Substitutions in a minibinder designed against a Campylobacter phage integrase domain

The target is a phage integrase central domain-containing protein from Campylobacter.

Target sequence: MSIKEARDKKNEIKILLKTNESIREKEECDTSFRKIAEQYFLQRNDITKRTLNESIKRMENHCYPIIGDIPISNLKRSDILNVLEKIKLQKN

Starting binder sequence: NIEKIIEKIEKLIKKNDGDDPKSLKKIAKEAFEVVEKEEDYEDLEDIIGAIEPLFAAMEKKEEKKKKKQ

In silico complex, binder last:
Amino acid sequence: MSIKEARDKKNEIKILLKTNESIREKEECDTSFRKIAEQYFLQRNDITKRTLNESIKRMENHCYPIIGDIPISNLKRSDILNVLEKIKLQKN
Amino acid sequence: NIEKIIEKIEKLIKKNDGDDPKSLKKIAKEAFEVVEKEEDYEDLEDIIGAIEPLFAAMEKKEEKKKKKQ
Repeated sequence: MSIKEARDKKNEIKILLKTNESIREKEECDTSFRKIAEQYFLQRNDITKRTLNESIKRMENHCYPIIGDIPISNLKRSDILNVLEKIKLQKN
Repeated sequence: NIEKIIEKIEKLIKKNDGDDPKSLKKIAKEAFEVVEKEEDYEDLEDIIGAIEPLFAAMEKKEEKKKKKQ
């Protein structure tokens, strides 16, 4: 049952995340930090597109290489510490 | 200086003993407040600001899981 993009693709992405429960039962526990963060940025409408793109680039540069592929259910304090340590080294 | 700000956040993380979603959400919220007050560190604000909502989403998924069980 694939809908051929016929609809409102931008809004459909948000709805698909909610309605694909039968395929995504296990994925809710295993959703990566990156996927959750992408949803967060898609919902931001209080900043300009330029600012949004710059924030996404910063996440790609600093955060995603370290924790982006970690399932959110497995994320730990040490992962946050690793991100902070990386930023500290890069800003020096 | 960004190193001092990061050290403050690292201390906040070490003070909290849990790796549960509520503890991680609290850590992210407190870290964001530290960074926001400094205003000079836009990169750090963006990164920390994105982490807190994600831990909040994780907390909701954990509550959903418990409710089904």

All structures and binding outcomes here are in silico predictions rather than measurements.

In round 1, N16S appears to leave predicted affinity for the target where it was. Binder residue 16 lies in the loop after helix 1 and hydrogen bonds to target R77 through its backbone, which serine does as well as asparagine. A backbone bond from binder I13 to the same arginine is lost without evident cost. The starting design remains the parent.

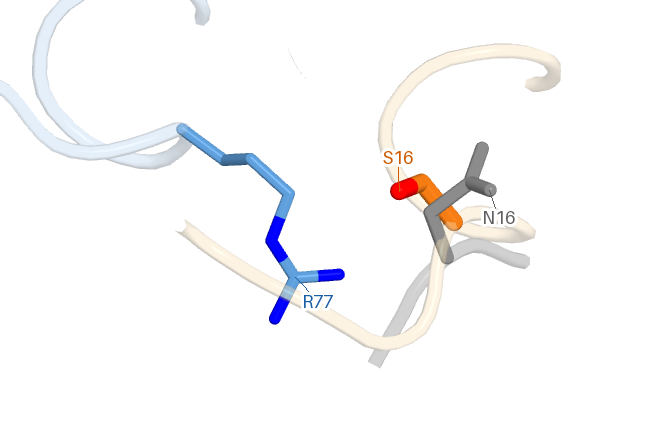
N16S beside target R77, with the old side chain in gray, the new one in orange and the target in blue. These views use one predicted model apiece and draw its polar contacts as dashes; some don't hold up in repeat predictions, and the text doesn't count them.

Following G18S+L54A in round 2, predicted binding is enhanced, and this variant becomes the parent. In the binder loop, G18 only grazes target R77, whereas S18 forms a backbone hydrogen bond to it. On helix 3, A54 keeps the contacts that leucine made with target F33 and I36. The loop may be better anchored, or the smaller side chain may let the helix settle closer, but the two effects cannot be separated.

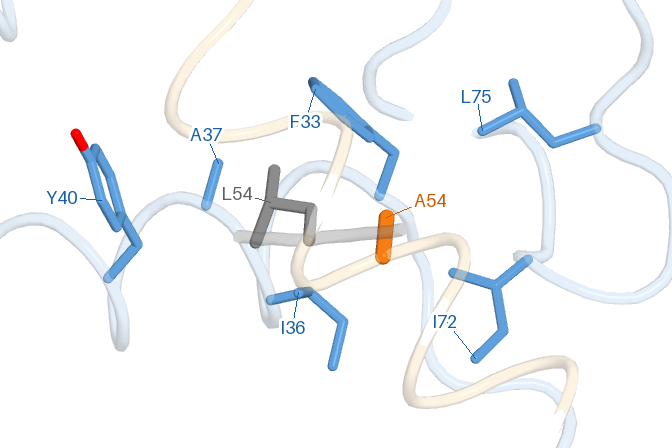
L54A with target F33, I36, A37, Y40, I72 and L75.

In round 3, I6F+D19A renders the binder far less sticky in the prediction, and the parent is kept. No reliable complex emerges. In the parent, I6 on helix 1 rests against target L84, I87 and K88, while loop residue D19 forms both a salt bridge and a hydrogen bond with target R77. Phenylalanine may crowd the first site, and alanine cannot supply the charge at the second. Either could account for the loss.

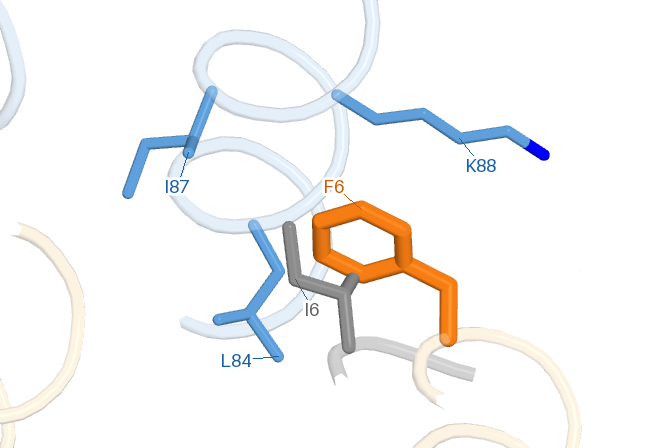
I6F with target L84, I87 and K88.

It would seem that E10M+D17P+S18T, in round 4, leaves computed affinity about the same, so the parent stands. On helix 1, M10 gives up a salt bridge with target K88 but also removes a negative charge near target E85, and binder E7 takes over the bridge. In the loop, P17 loses the backbone bond to target R77, while T18 preserves its own.

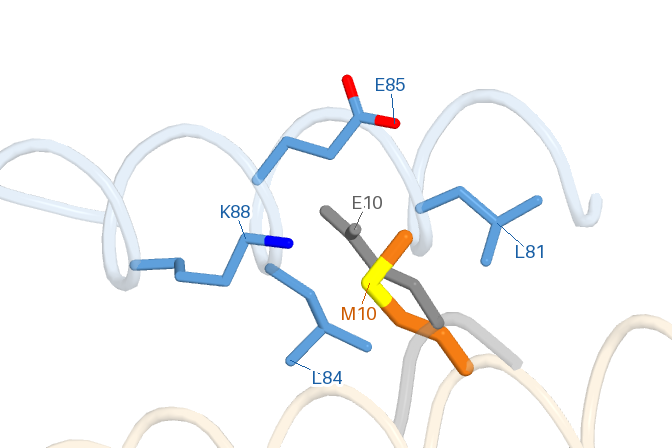
E10M with target L81, L84, E85 and K88.

With E7F+D17Q+I27Q in round 5, predicted binding is greatly reduced, and the variant is set aside. Its position on the target is too uncertain for contacts to be assigned. In the parent, E7 is marginal to the interface, D17 bonds to target R77 through its backbone, and I27 on helix 2 lies against that arginine. A polar residue at 27 could disturb this packing or the binder's own fold, although no single substitution can be blamed.

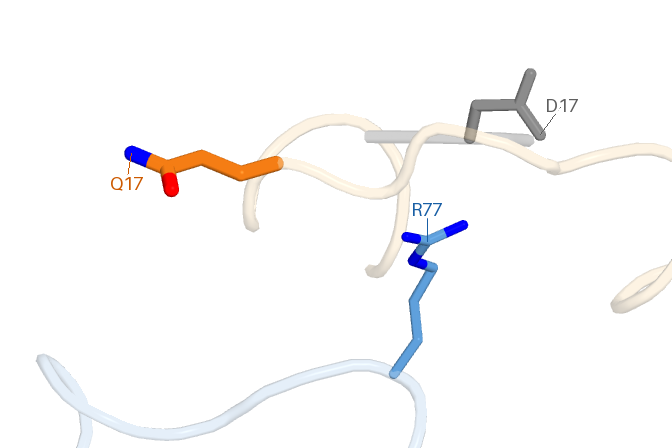
D17Q near target R77, with the variant laid onto the parent's pose.

In round 6, I13V+E36Q makes the binder no more or less sticky in the model, and neither substitution is retained. On helix 1, the shorter V13 still meets target R77 and L81 but no longer reaches I80, a contact that appears dispensable. Binder residue 36, on helix 2, has no consistent contact with the target in either form.

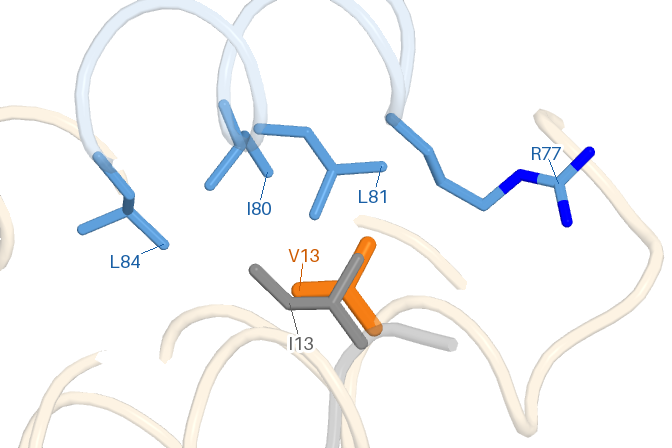
I13V with target R77, I80, L81 and L84.

Round 7 introduces S18W+E42W+I47Y, which lowers predicted affinity and is not carried forward. Binder W18 lies against target R77 and I80 in place of making a backbone hydrogen bond, and W42 on helix 3 trades a salt bridge with target R58 for packing. Further along that helix, I47 fits among target M59, C63, V83 and I87, whereas Y47 touches L84 instead. Together with contacts lost on helix 1 and the loop, this suggests that the added bulk shifts the binder.

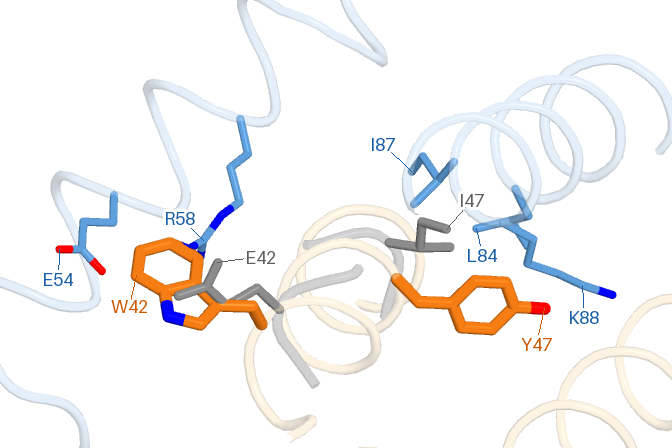
I47Y and E42W with target E54, R58, L84, I87 and K88, with the parent laid onto the new pose.

Following E10M alone in round 8, modelled binding is essentially unaltered, and the parent stays. Methionine keeps the packing against target L81 and L84 and adds E85, while binder E7 again pairs with target K88. Relief of charge repulsion and a replacement salt bridge plausibly offset the bridge that is lost.

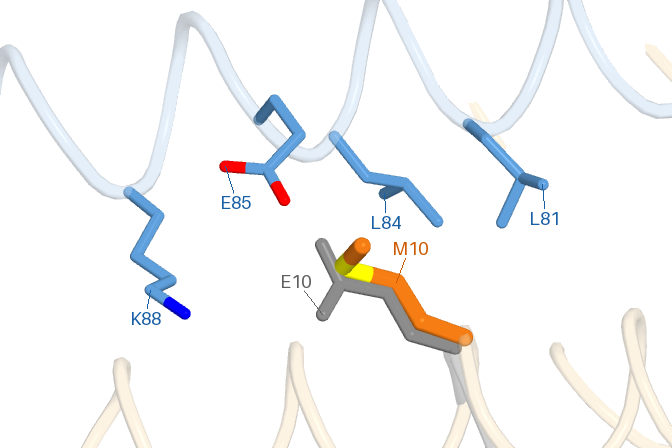
E10M as a single substitution, with target L81, L84, E85 and K88.

In round 9, E10M+I47P leaves the binder far less sticky by prediction, and the parent is retained. The model finds no dependable binding arrangement. Because E10M alone is neutral, the proline is the likely cause. Lacking an amide hydrogen, it would tend to distort helix 3 just where the isoleucine engages a hydrophobic patch on the target.

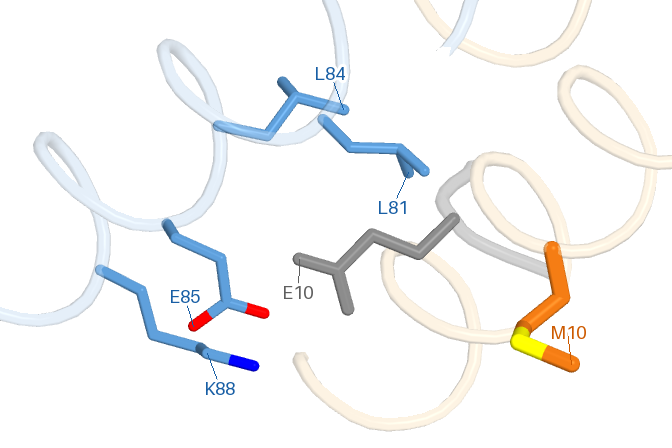
E10M with target L81, L84, E85 and K88, with the variant laid onto the parent's pose.

D43E+A50S+K61E, all on helix 3, seems in round 10 to leave predicted affinity where it was, and is not adopted. Binder E43 reaches target H62 and keeps a salt bridge with K91, but loses the one with R58. Binder S50 sits against target A37 and Y40 as alanine does. Binder E61 gives up the hydrogen bond and packing that lysine made with target C29, suggesting that these contribute little.

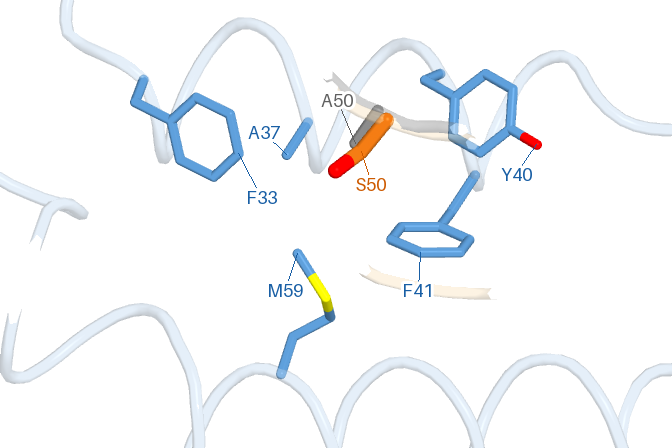
A50S with target F33, A37, Y40, F41 and M59.

After K61R in round 11, computed binding is unaltered, and the parent stands. The arginine hydrogen bonds to the backbone of target E28 rather than C29 and lies against I72, while binder K64 gains a salt bridge with E28. These rearranged contacts near the end of helix 3 bring no net benefit, perhaps because they compete with water.

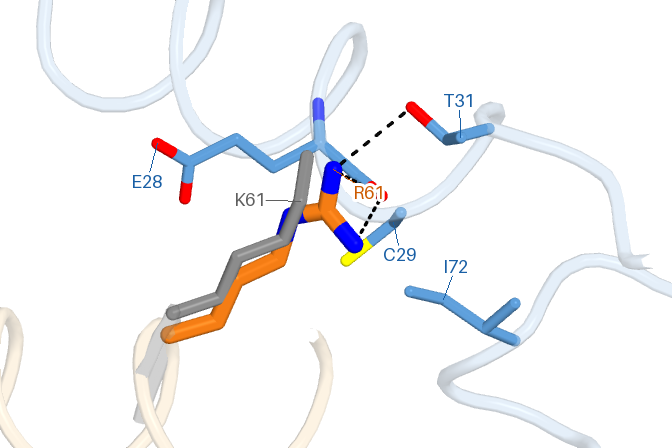
K61R with target E28, C29, T31 and I72, with the parent laid onto the new pose.

In round 12, D17P+E42G+M58R renders the binder neither more nor less sticky in the prediction, so the parent is unchanged. Binder P17 keeps the backbone bond to target R77 this time, while G42 forfeits the salt bridge with target R58. On helix 3, the new arginine at 58 maintains packing with target I72 and S73 and hydrogen bonds to the backbone of S73 and L75. Gains and losses may cancel, or each may be small.

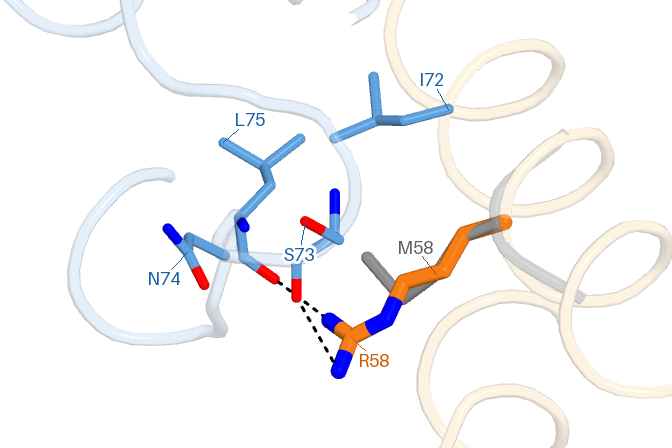
M58R with target I72, S73, N74 and L75.

It would seem that I2R+I13V+I51L, in round 13, raises predicted affinity, and the variant becomes the parent. At the start of helix 1, R2 replaces packing against target K91 with a hydrogen bond to the backbone of target I87. Binder V13 and, on helix 3, L51 keep their predecessors' partners, the latter touching target F33 and I80, and binder A50 now reaches F33 too. Since I13V brought no gain in round 6, the other substitutions are likelier contributors, though neither is isolated.

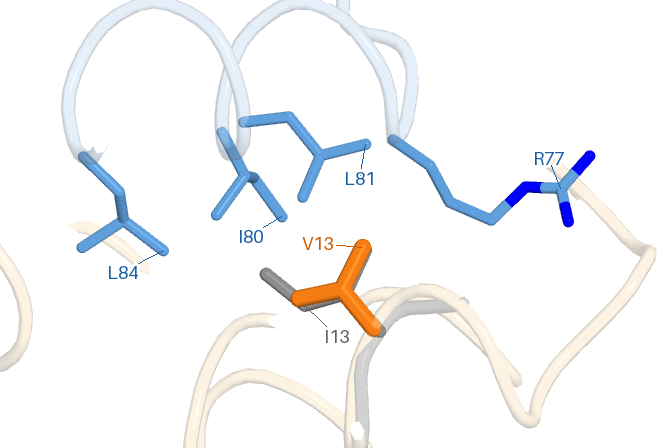
I13V with target R77, I80, L81 and L84.

Following K61R on this parent in round 14, predicted binding is again unaltered, and lysine is kept. Here binder K61 forms a salt bridge with target D30, which arginine exchanges for packing and a backbone hydrogen bond with target E28. The two basic residues appear interchangeable.

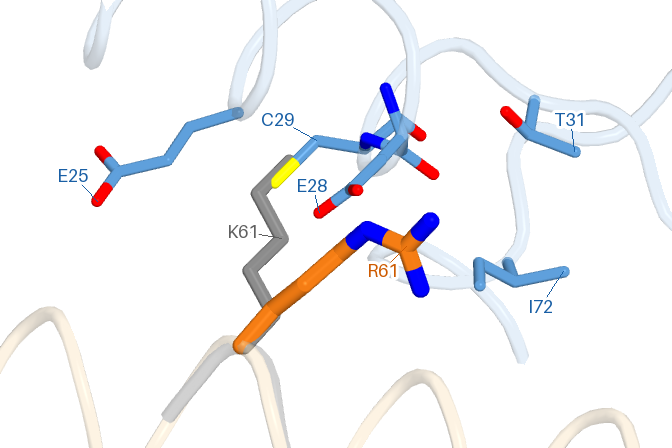
K61R with target E25, E28, C29, T31 and I72, with the parent laid onto the new pose.

In round 15, E42A+I48F+K61M makes the binder stickier in the model, and all three helix 3 substitutions are carried forward. Where binder I48 only brushes target L84, F48 packs against both I80 and L84. Binder M61 exchanges the salt bridge with target D30 for contact with C29 and I72, and A42 gives up the bridge with target R58. Better hydrophobic burial plausibly outweighs the lost ion pairs, but the credit belongs to the set.

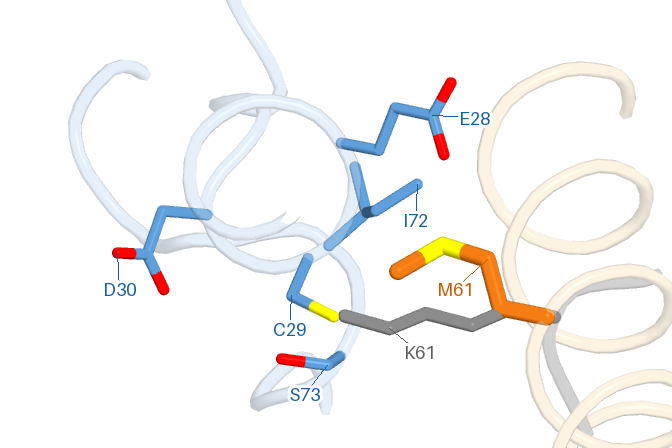
K61M with target E28, C29, D30, I72 and S73.

In round 16, D43L leaves predicted affinity higher and is retained. In this parent, D43 on helix 3 makes only glancing contact with target R58, H62 and I87, whereas leucine packs against all three. An aspartate without a firm salt bridge is costly to bury, while leucine suits the isoleucine, the histidine ring and the aliphatic stem of the arginine. This probably explains the gain, despite some packing lost elsewhere.

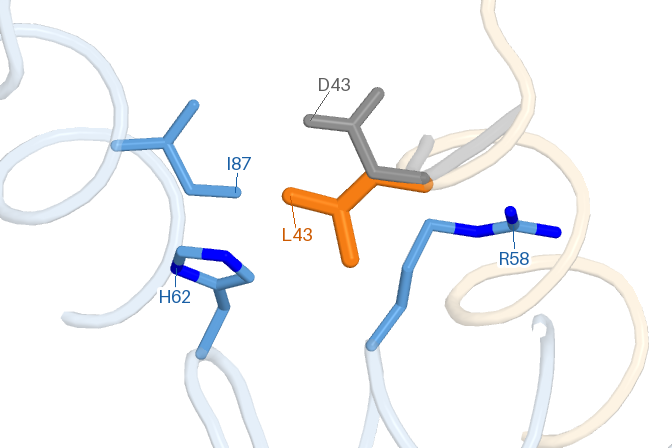
D43L with target R58, H62 and I87.

The round 16 variant is the best design overall. It carries I2R+I13V+G18S+E42A+D43L+I48F+I51L+L54A+K61M, has a confidently modelled interface and is predicted to bind far better than the starting design.

Final binder sequence: NREKIIEKIEKLVKKNDSDDPKSLKKIAKEAFEVVEKEEDYALLEDIFGALEPAFAAMEKMEEKKKKKQ

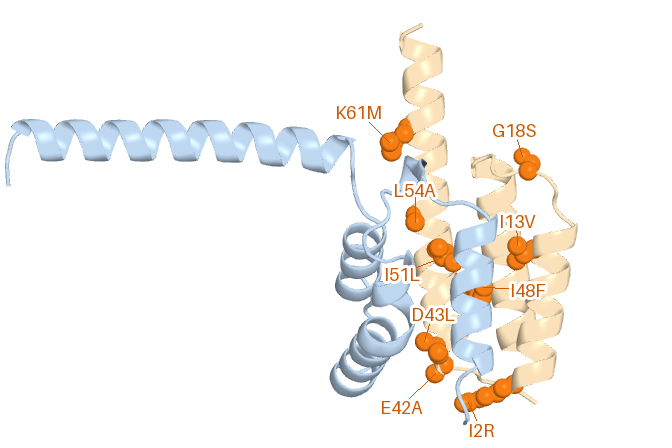
The final complex, with the target in pale blue, the binder in pale orange and side chains that differ from the start as orange spheres.

The predictions favor a largely hydrophobic face on binder helices 1 and 3. Aliphatic residues at binder positions 6, 9 and 13 cover target L81, L84 and I87. Helix 3 does best with leucine at 43 against target R58, H62 and I87, isoleucine at 47 against C63, and phenylalanine at 48 against I80 and L84. Small residues at binder 50 and 54, with L51 and P53, fit the surface formed by target F33, I36, A37 and Y40, while binder F55, M58 and M61 extend the interface to target L75 and I72.

The favored polar contacts center on target R77, held by binder D19 and the loop backbone at 16 and 18, and flanked by binder L24 and I27. Binder D46 also pairs with target S55 and R58, whereas the charges at binder 10, 42 and 61 appear expendable. The predictions argue against proline at binder 47 and, less specifically because the substitutions came in groups, against large aromatics at 6, 7, 18, 42 and 47, loss of the aspartate at 19, and glutamine at 17 or 27.